Designing a nanobody against an Azospirillum response regulator

The site on this Azospirillum response regulator posed a problem of mixed chemistry. Hydrophobic side chains from helices and loops lay among charged groups and exposed backbone, so a binder had to cover greasy surface while leaving polar atoms with suitable partners. All structures and binding effects described here were computed, and however reasonable they look, none was measured.

Target sequence, possibly one domain of the protein: MQIMIVEDDAVAALSFETILRFHGHEIIGPFSCPSDVFKALQGGIPDLVLMNIDLKGNASGLDCARVLFKRYGIPVVFISGDADKAQLGRDVALGYMPKPMSENTMLSGMHAIEELMQGRTPKHIPAGLEVFQHP

Starting nanobody, numbered sequentially along its chain: QVQLVETGGGLVQPGGSLRLSCTASGFTSSDTLRTWYRQAPGKQRELVAVILRSGAWTNYTDSVRGRFTISRDNTKNMVYLQMNSLKPEDTAVYYCNVHGTDSWGQGTQVTVSS

Structure prediction before any mutation:
């Protein structure tokens, strides 16, 4: 998949990028702020965005995700240590993965998402991923 | 390449219903997310609904939530948009699209008029 990463912690961003590239994903970014995200979209639309909801400064991962979905239809998965904050974005997001997150948890979650995108049903949703339901 | 055909549009009174259909051909593995957009005259194209290939995740723009339902039948490579409680502001040409592609069909006109 072509995955965009939005994460302002440089160590976490490098870790996510390294793990996902090693497993065959193409990475756009990582970006630390929403303005760079929207500039990058001029060059193409990713399959998925991994969005840290807790960006530093005045930046809002929730507001960024709302624009990504409402304007571009892009699926967003939040990465956050605050599950209640992630639930505030359930109206626009595909789902959420909690921090802290091991390599195995990240890969299991991304595999489940990839299965769903390819038209398959994963046998179970791994503990690191919640897919938001819309009645 | 990808070819998309939208059908099911028409003229309907406010409060009425229509069901749109979208057939895609010319690919298999890149159809991971199917979208409906609409464009009214003189306005920008806007997102209406999305569905993953698995059907496990659907989502809608706020103005149609609760009135429109997106669904799919992968055995026929079909995606549907059931539109209920139609309003004059729903009047537009409706397009379906495979996410991440520039391929668009001719669209299907939906007109809601008293």
């Amino acid at each position: 998949m072509q995955i965009m990463i939005v994460e302002d912690d440089a160590v976490a961003a490098l870790s996510f990028e390294t793990i996902l590239r090693f497993h065959g994903h193409e990475i756009i970014g990582p970006f630390s702020c929403p303005s760079d995200v929207f500039k990058a979209l001029q060059g193409g639309i990713p399959d998925l965005v991994l969005m840290n909801i807790d960006l530093k400064g005045n930046a809002s991962g929730l507001d960024c995700a709302r624009v990504l979905f409402k304007r571009y239809g892009i699926p967003v998965v939040f990465i956050s240590g605050d599950a209640d904050k992630a639930q505030l974005g359930r109206d626009v997001a595909l789902g959420y993965m909690p921090k802290p997150m091991s390599e195995n948890t990240m890969l299991s979650g991304m595999h489940a998402i990839e299965e769903l995108m390819q038209g398959r049903t994963p046998k179970h949703i791994p503990a690191g991923l919640e897919v938001f339901q819309h009645p | 390449q990808v070819q998309l055909v939208e059908t099911g549009g028409g003229l309907v009174q406010p409060g009425g219903s229509l069901r749109l259909s979208c057939t895609a051909s010319g690919f298999t593995s890149s159809d991971t997310l199917r979208t409906w957009y609409r464009q009214a005259p003189g306005k920008q194209r806007e997102l209406v609904a999305v569905i993953l290939r698995s059907g496990a995740w659907t989502n809608y723009t706020d103005s149609v939530r609760g009135r429109f339902t997106i669904s799919r039948d992968n055995t026929k490579n079909m995606v549907y948009l059931q539109m209920n409680s139609l309003k004059p502001e729903d009047t537009a040409v409706y397009y379906c699209n495979v996410h991440g592609t520039d391929s668009w069909g001719q669209g299907t006109q939906v007109t809601v008029s008293s």

At the outset, the nanobody's CDR2 lay against target L116 to G119 and reached target F69, L94 and H134. Its CDR1 touched target P75 and M117, and H99 in CDR3 met target I45, P46 and I74. A script chose the edits, and each mutant was compared with the parent sequence, meaning the best design up to that point. Below, target residues are marked as such, and all others belong to the nanobody.

1. D31W, in CDR1, was predicted to weaken binding greatly. The aspartate had no stable contact with the target, and with tryptophan in its place the model could not position the nanobody reliably. The contacts offered no explanation, and D31 stayed.

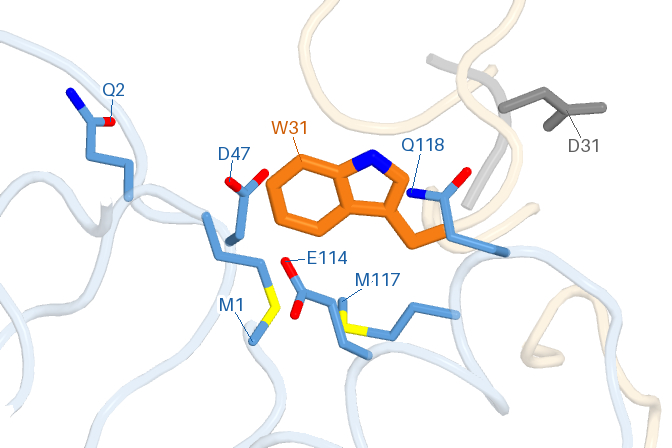
D31W laid onto the parent's pose near target D47, M117 and Q118, with the old side chain gray, the new one orange and target residues blue. Each close-up shows one of several predicted models, with close polar atoms joined by dashes; only those that persist from model to model count as bonds in the text.

2. D31S made the nanobody far less likely to bind, by the model. Again no reliable pose emerged. Since a small replacement fared as badly as a large one, bulk alone was an unlikely cause. The aspartate may have mattered through its charge or by shaping the loop.

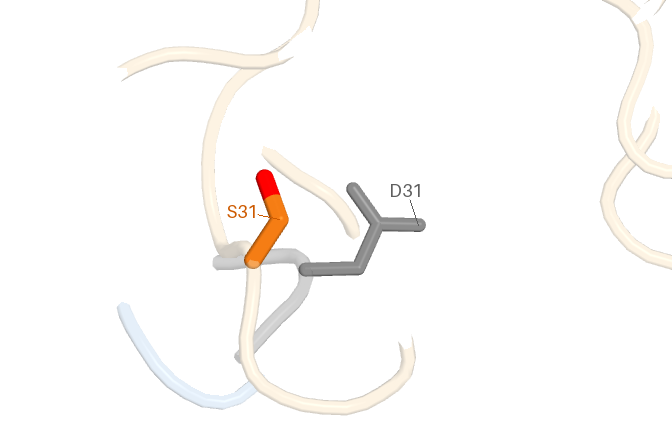
D31S, with no target residue near enough to be drawn.

3. The R53K mutant, altered in CDR2, was expected to be a stronger binder. Lysine lay against target Q118 and G119 just as arginine had, and kept the positive charge, so the contacts did not account for the gain. This mutant became the parent sequence.

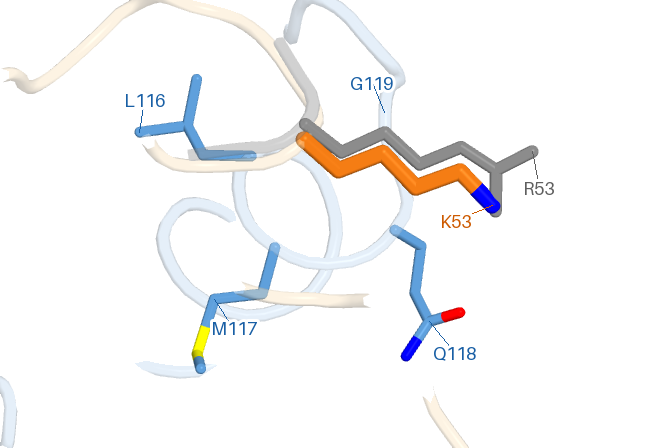
R53K beside target L116 to G119.

4. Together, K53W and A56Y in CDR2 were predicted to weaken binding. Tryptophan kept the lysine's partners. Tyrosine reached beyond target L116 to T121, I125 and V131 and hydrogen-bonded to target Q133. Next door, W57 lost its packing on target P75 and traded a backbone hydrogen bond at target A93 for one at F132. The added bulk may have shifted the loop, but neither edit could be blamed alone, and neither was kept.

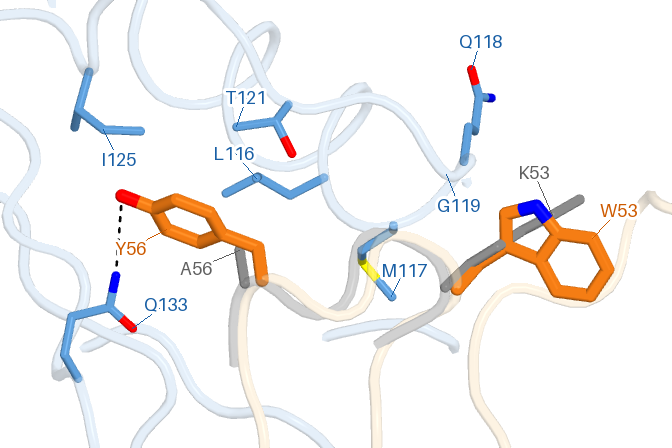
K53W and A56Y near target L116, Q118, G119, T121, I125 and Q133.

5. With T32S and L33Y in CDR1, the nanobody was expected to be a much stronger binder. Serine kept the threonine's contact with target M117 and added a hydrogen bond to target D47, as did the unedited S30. Where leucine had touched only target P75, tyrosine also packed against target D47 and hydrogen-bonded to the backbone of target P46. In CDR2, W57 and T58 gained hydrogen bonds to the target's C-terminal tail, though some packing on target F69 and P75 was lost. Hydroxyls are good partners for a carboxylate, and a ring can stack on proline, so either edit could have contributed. Both entered the parent sequence.

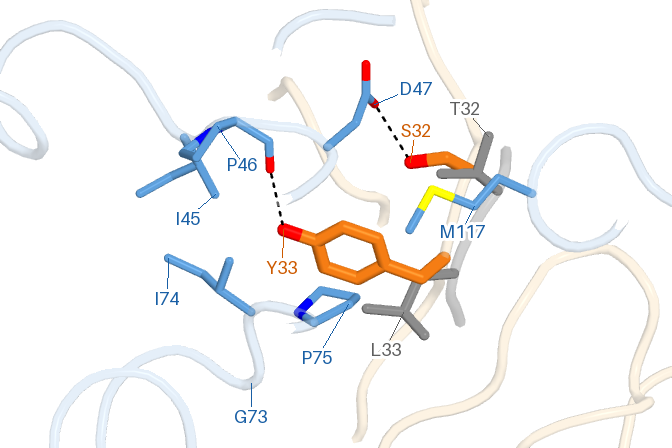
T32S and L33Y among target P46, D47, P75 and M117.

6. The pair S32R and H99L left the nanobody much less likely to bind, by the model. Arginine formed a salt bridge with target D47, but the hydrogen bonds to that aspartate from S30, S32 and H99 disappeared. Leucine, in CDR3, still packed on target I45 but had no polar group to offer. The new ion pair apparently could not replace the network, and the mutant was dropped.

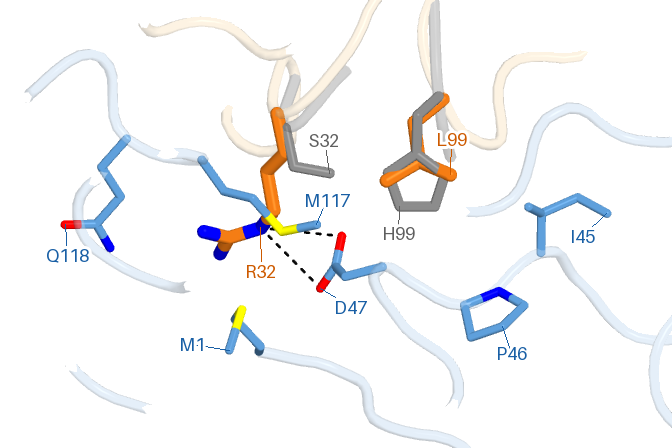
S32R and H99L near target I45, P46, D47 and M117.

7. Y33W was predicted to leave binding about the same. Tryptophan gave up the hydrogen bond to target P46, kept the contact with target P75 and added packing on target I45 and I74. This suggested that a broad aromatic face could serve here without the hydroxyl. The parent sequence kept Y33.

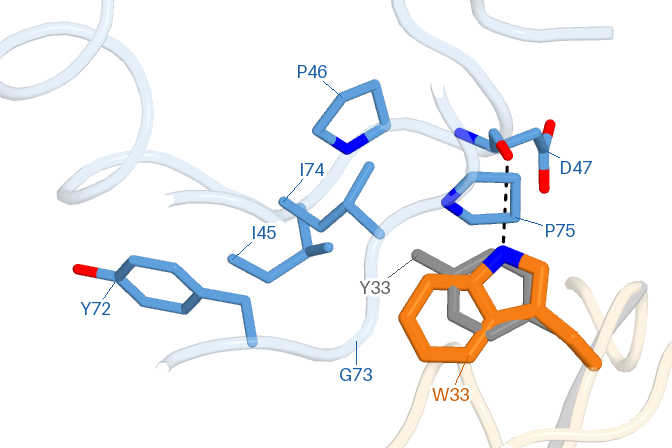
Y33W against target I45, I74 and P75.

8. The CDR2 edit T58S gave a mutant expected to bind about as well as the parent sequence. Threonine had used its backbone to hydrogen-bond with target H134, whereas serine only grazed that residue. The bond seemed dispensable, and the edit was not adopted.

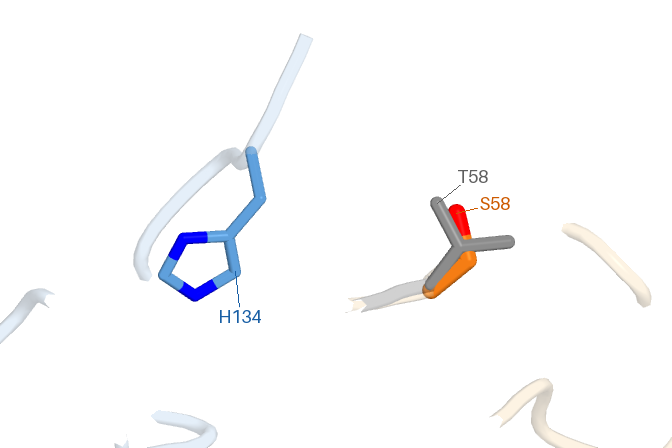
T58S beside target H134.

9. A56S made the nanobody neither more nor less likely to bind, by the model. Alanine had only brushed target L116 and T121, and serine did likewise while also approaching target Q133. Its hydroxyl found no steady partner, and A56 remained.

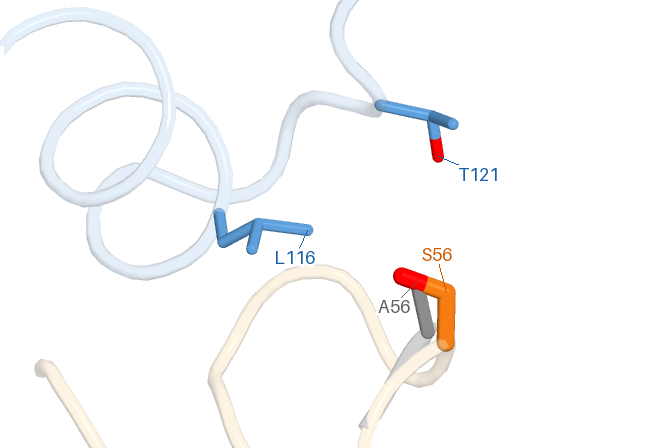
A56S near target L116 and T121.

10. Combining Y33L with T58S was predicted to weaken binding sharply. Leucine held only target P75, losing the tyrosine's contacts with target P46 and D47, while S58 lost touch with the target. S30 and S32 both let go of target D47, with S32 turning to the backbone of target M117. Because T58S alone had been neutral, Y33L was the likely cause, perhaps because the ring had also positioned CDR1 for its hydrogen bonds. The mutant was discarded.

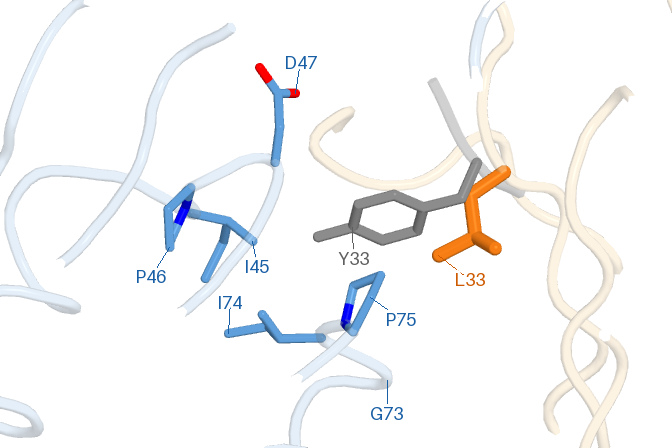
Y33L near target P46, D47 and P75.

11. The S32Y mutant was expected to be a weaker binder. Tyrosine spread across target M1, D47, M117 and Q118, but the hydrogen bonds from positions 30 and 32 to target D47 were lost. Wider coverage seemed a poor exchange for a small donor beside the carboxylate, and S32 stayed.

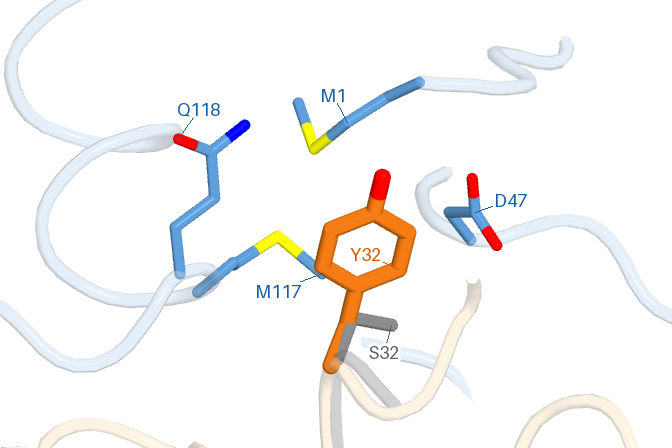
S32Y among target M1, D47, M117 and Q118.

12. L52I and N59Q, both in CDR2, brought no real change in predicted binding. Isoleucine kept target L116 and M117 but lost target L94. Glutamine preserved the asparagine's contact with target F69 and its hydrogen bond to the backbone of target D91, adding another at target R90 while leaving target H134. W57 shifted from the tail toward target P75 and A93. Gains and losses may have cancelled, and neither edit was retained.

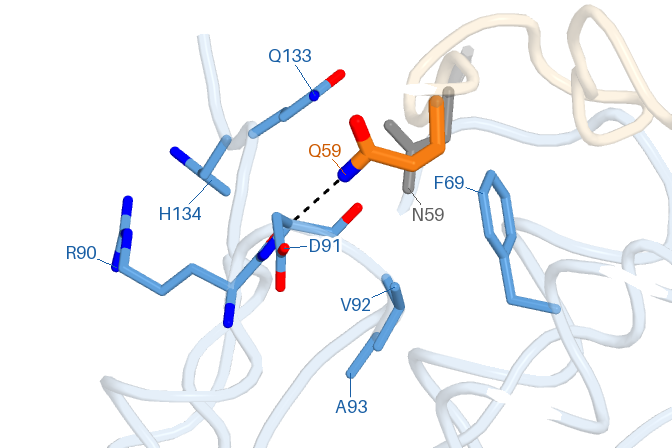
N59Q near target F69, R90, D91, V92 and H134.

13. With T35S in CDR1 and V50L in CDR2, the nanobody was about as likely to bind as before, by the model. Position 35 lost a marginal contact with target G73, while the longer leucine at 50 packed on target F69 and P75, where valine had made little contact. Framework residues Y37 and L47 gained hydrogen bonds to the target backbone. The extra contacts brought no predicted benefit, so the parent sequence stood.

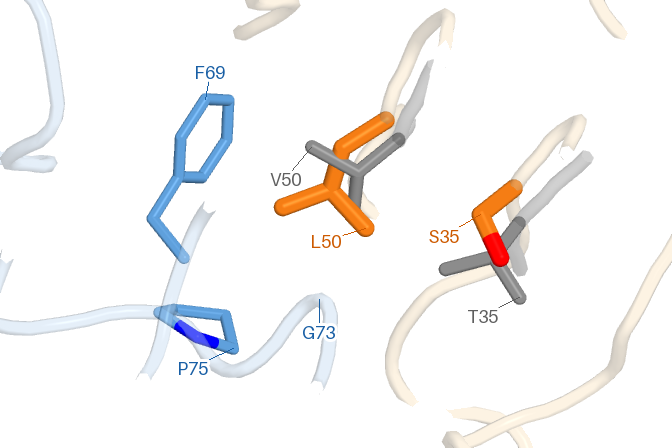
T35S and V50L near target F69, G73 and P75.

14. S32N with Y33Q was predicted to weaken binding. Asparagine kept target M117 but made no hydrogen bond to target D47, and H99 lost that partner too. Glutamine still touched target P75 but bonded to the backbone of target G73 instead of P46. A salt bridge from D62 to target K70 evidently did not compensate. Polarity alone seemed insufficient for this pair of positions, and both edits were dropped.

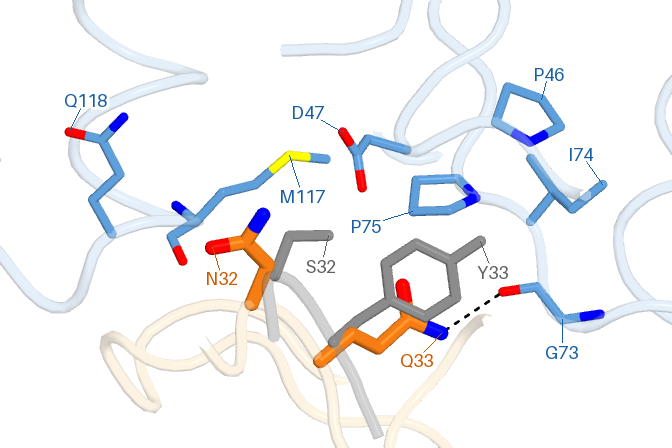
S32N and Y33Q near target P46, D47, G73, P75 and M117.

15. The mutant carrying T35Y and S54M was expected to be a far weaker binder. It had no reliable pose, so its contacts could not be read. In the parent sequence, T35 had only skimmed target G73, whereas S54 in CDR2 had hydrogen-bonded to the backbone of target L116 through both its main chain and its hydroxyl. Methionine lacks that hydroxyl, and either larger residue could have crowded the interface. Neither was kept.

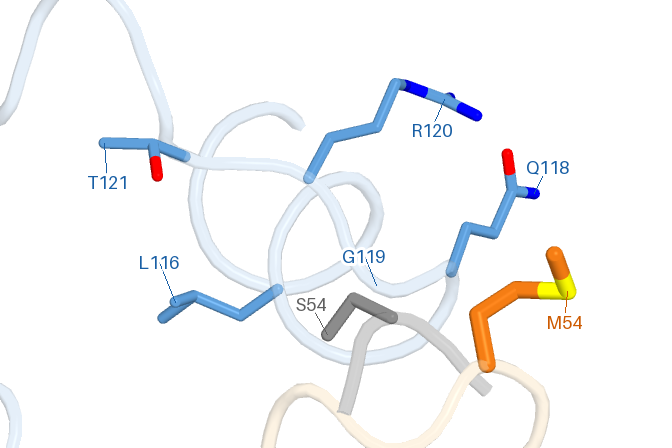
S54M near target L116, G119 and R120.

16. S30G and T58R together were predicted to have little effect on binding. Glycine removed a hydrogen bond to target D47, and arginine made only glancing contact with target H134 in place of the backbone bond. S30 thus appeared expendable, unless the arginine had offset its loss. The parent sequence was unchanged.

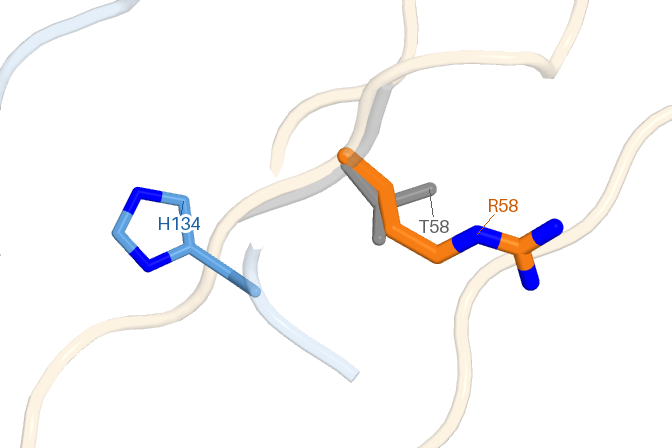
T58R, from the double mutant, beside target H134.

17. T58R alone left the nanobody about equally likely to bind, by the model. Arginine again only grazed target H134. This argued against hidden compensation in the previous mutant and suggested that S30 added little. T58 was retained.

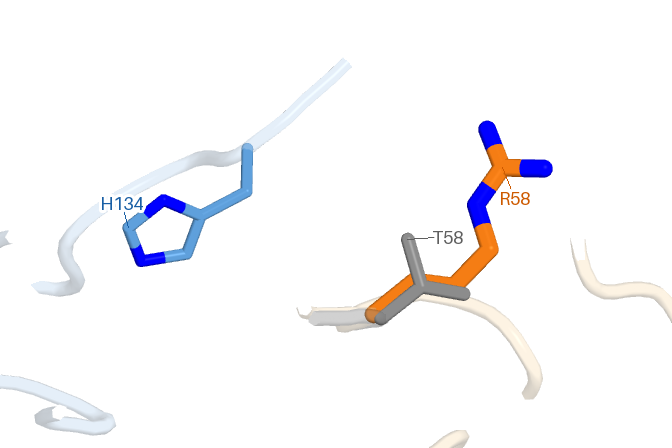
T58R, as a single edit, beside target H134.

The best design overall came from the fifth mutant. It carried T32S, L33Y and R53K, had a confidently modelled interface and was expected to be a much stronger binder than the starting nanobody.

Final sequence: QVQLVETGGGLVQPGGSLRLSCTASGFTSSDSYRTWYRQAPGKQRELVAVILKSGAWTNYTDSVRGRFTISRDNTKNMVYLQMNSLKPEDTAVYYCNVHGTDSWGQGTQVTVSS

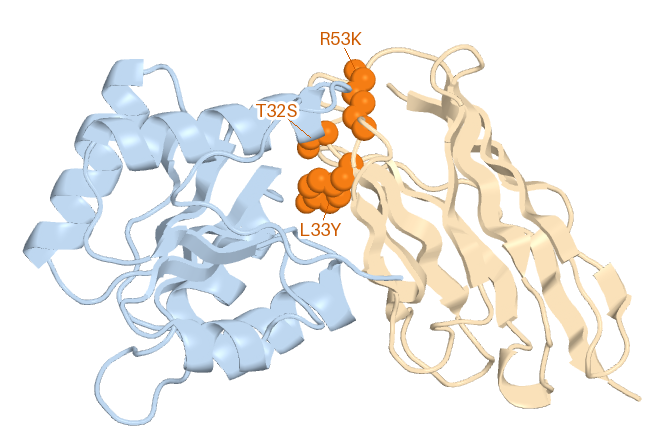
The final complex, with the target pale blue, the nanobody pale orange and side chains that differ from the start as orange spheres.

For this target, the predictions favored an aromatic ring at nanobody position 33, tyrosine or tryptophan, over target P75, and a small hydrogen-bond donor at 32 that joined H99 in engaging target D47. They also favored keeping D31 and preferred lysine to arginine at 53, for reasons the contacts did not reveal. The rest of the modelled interface rested on hydrophobic L52 against target L116 and M117, small polar S54 on the target backbone, aromatic W57 against target L94, and an amide at 59 beside target F69 and D91, although none of these was edited alone. Positions 30 and 58 were tolerant, and 56 accepted serine. The predictions argued against leucine at 33, bulk at 32, and the paired enlargements at 53 and 56 or at 35 and 54. Added contacts were not enough in themselves, especially when they came at the cost of the hydrogen bonds from S32 and H99 to target D47.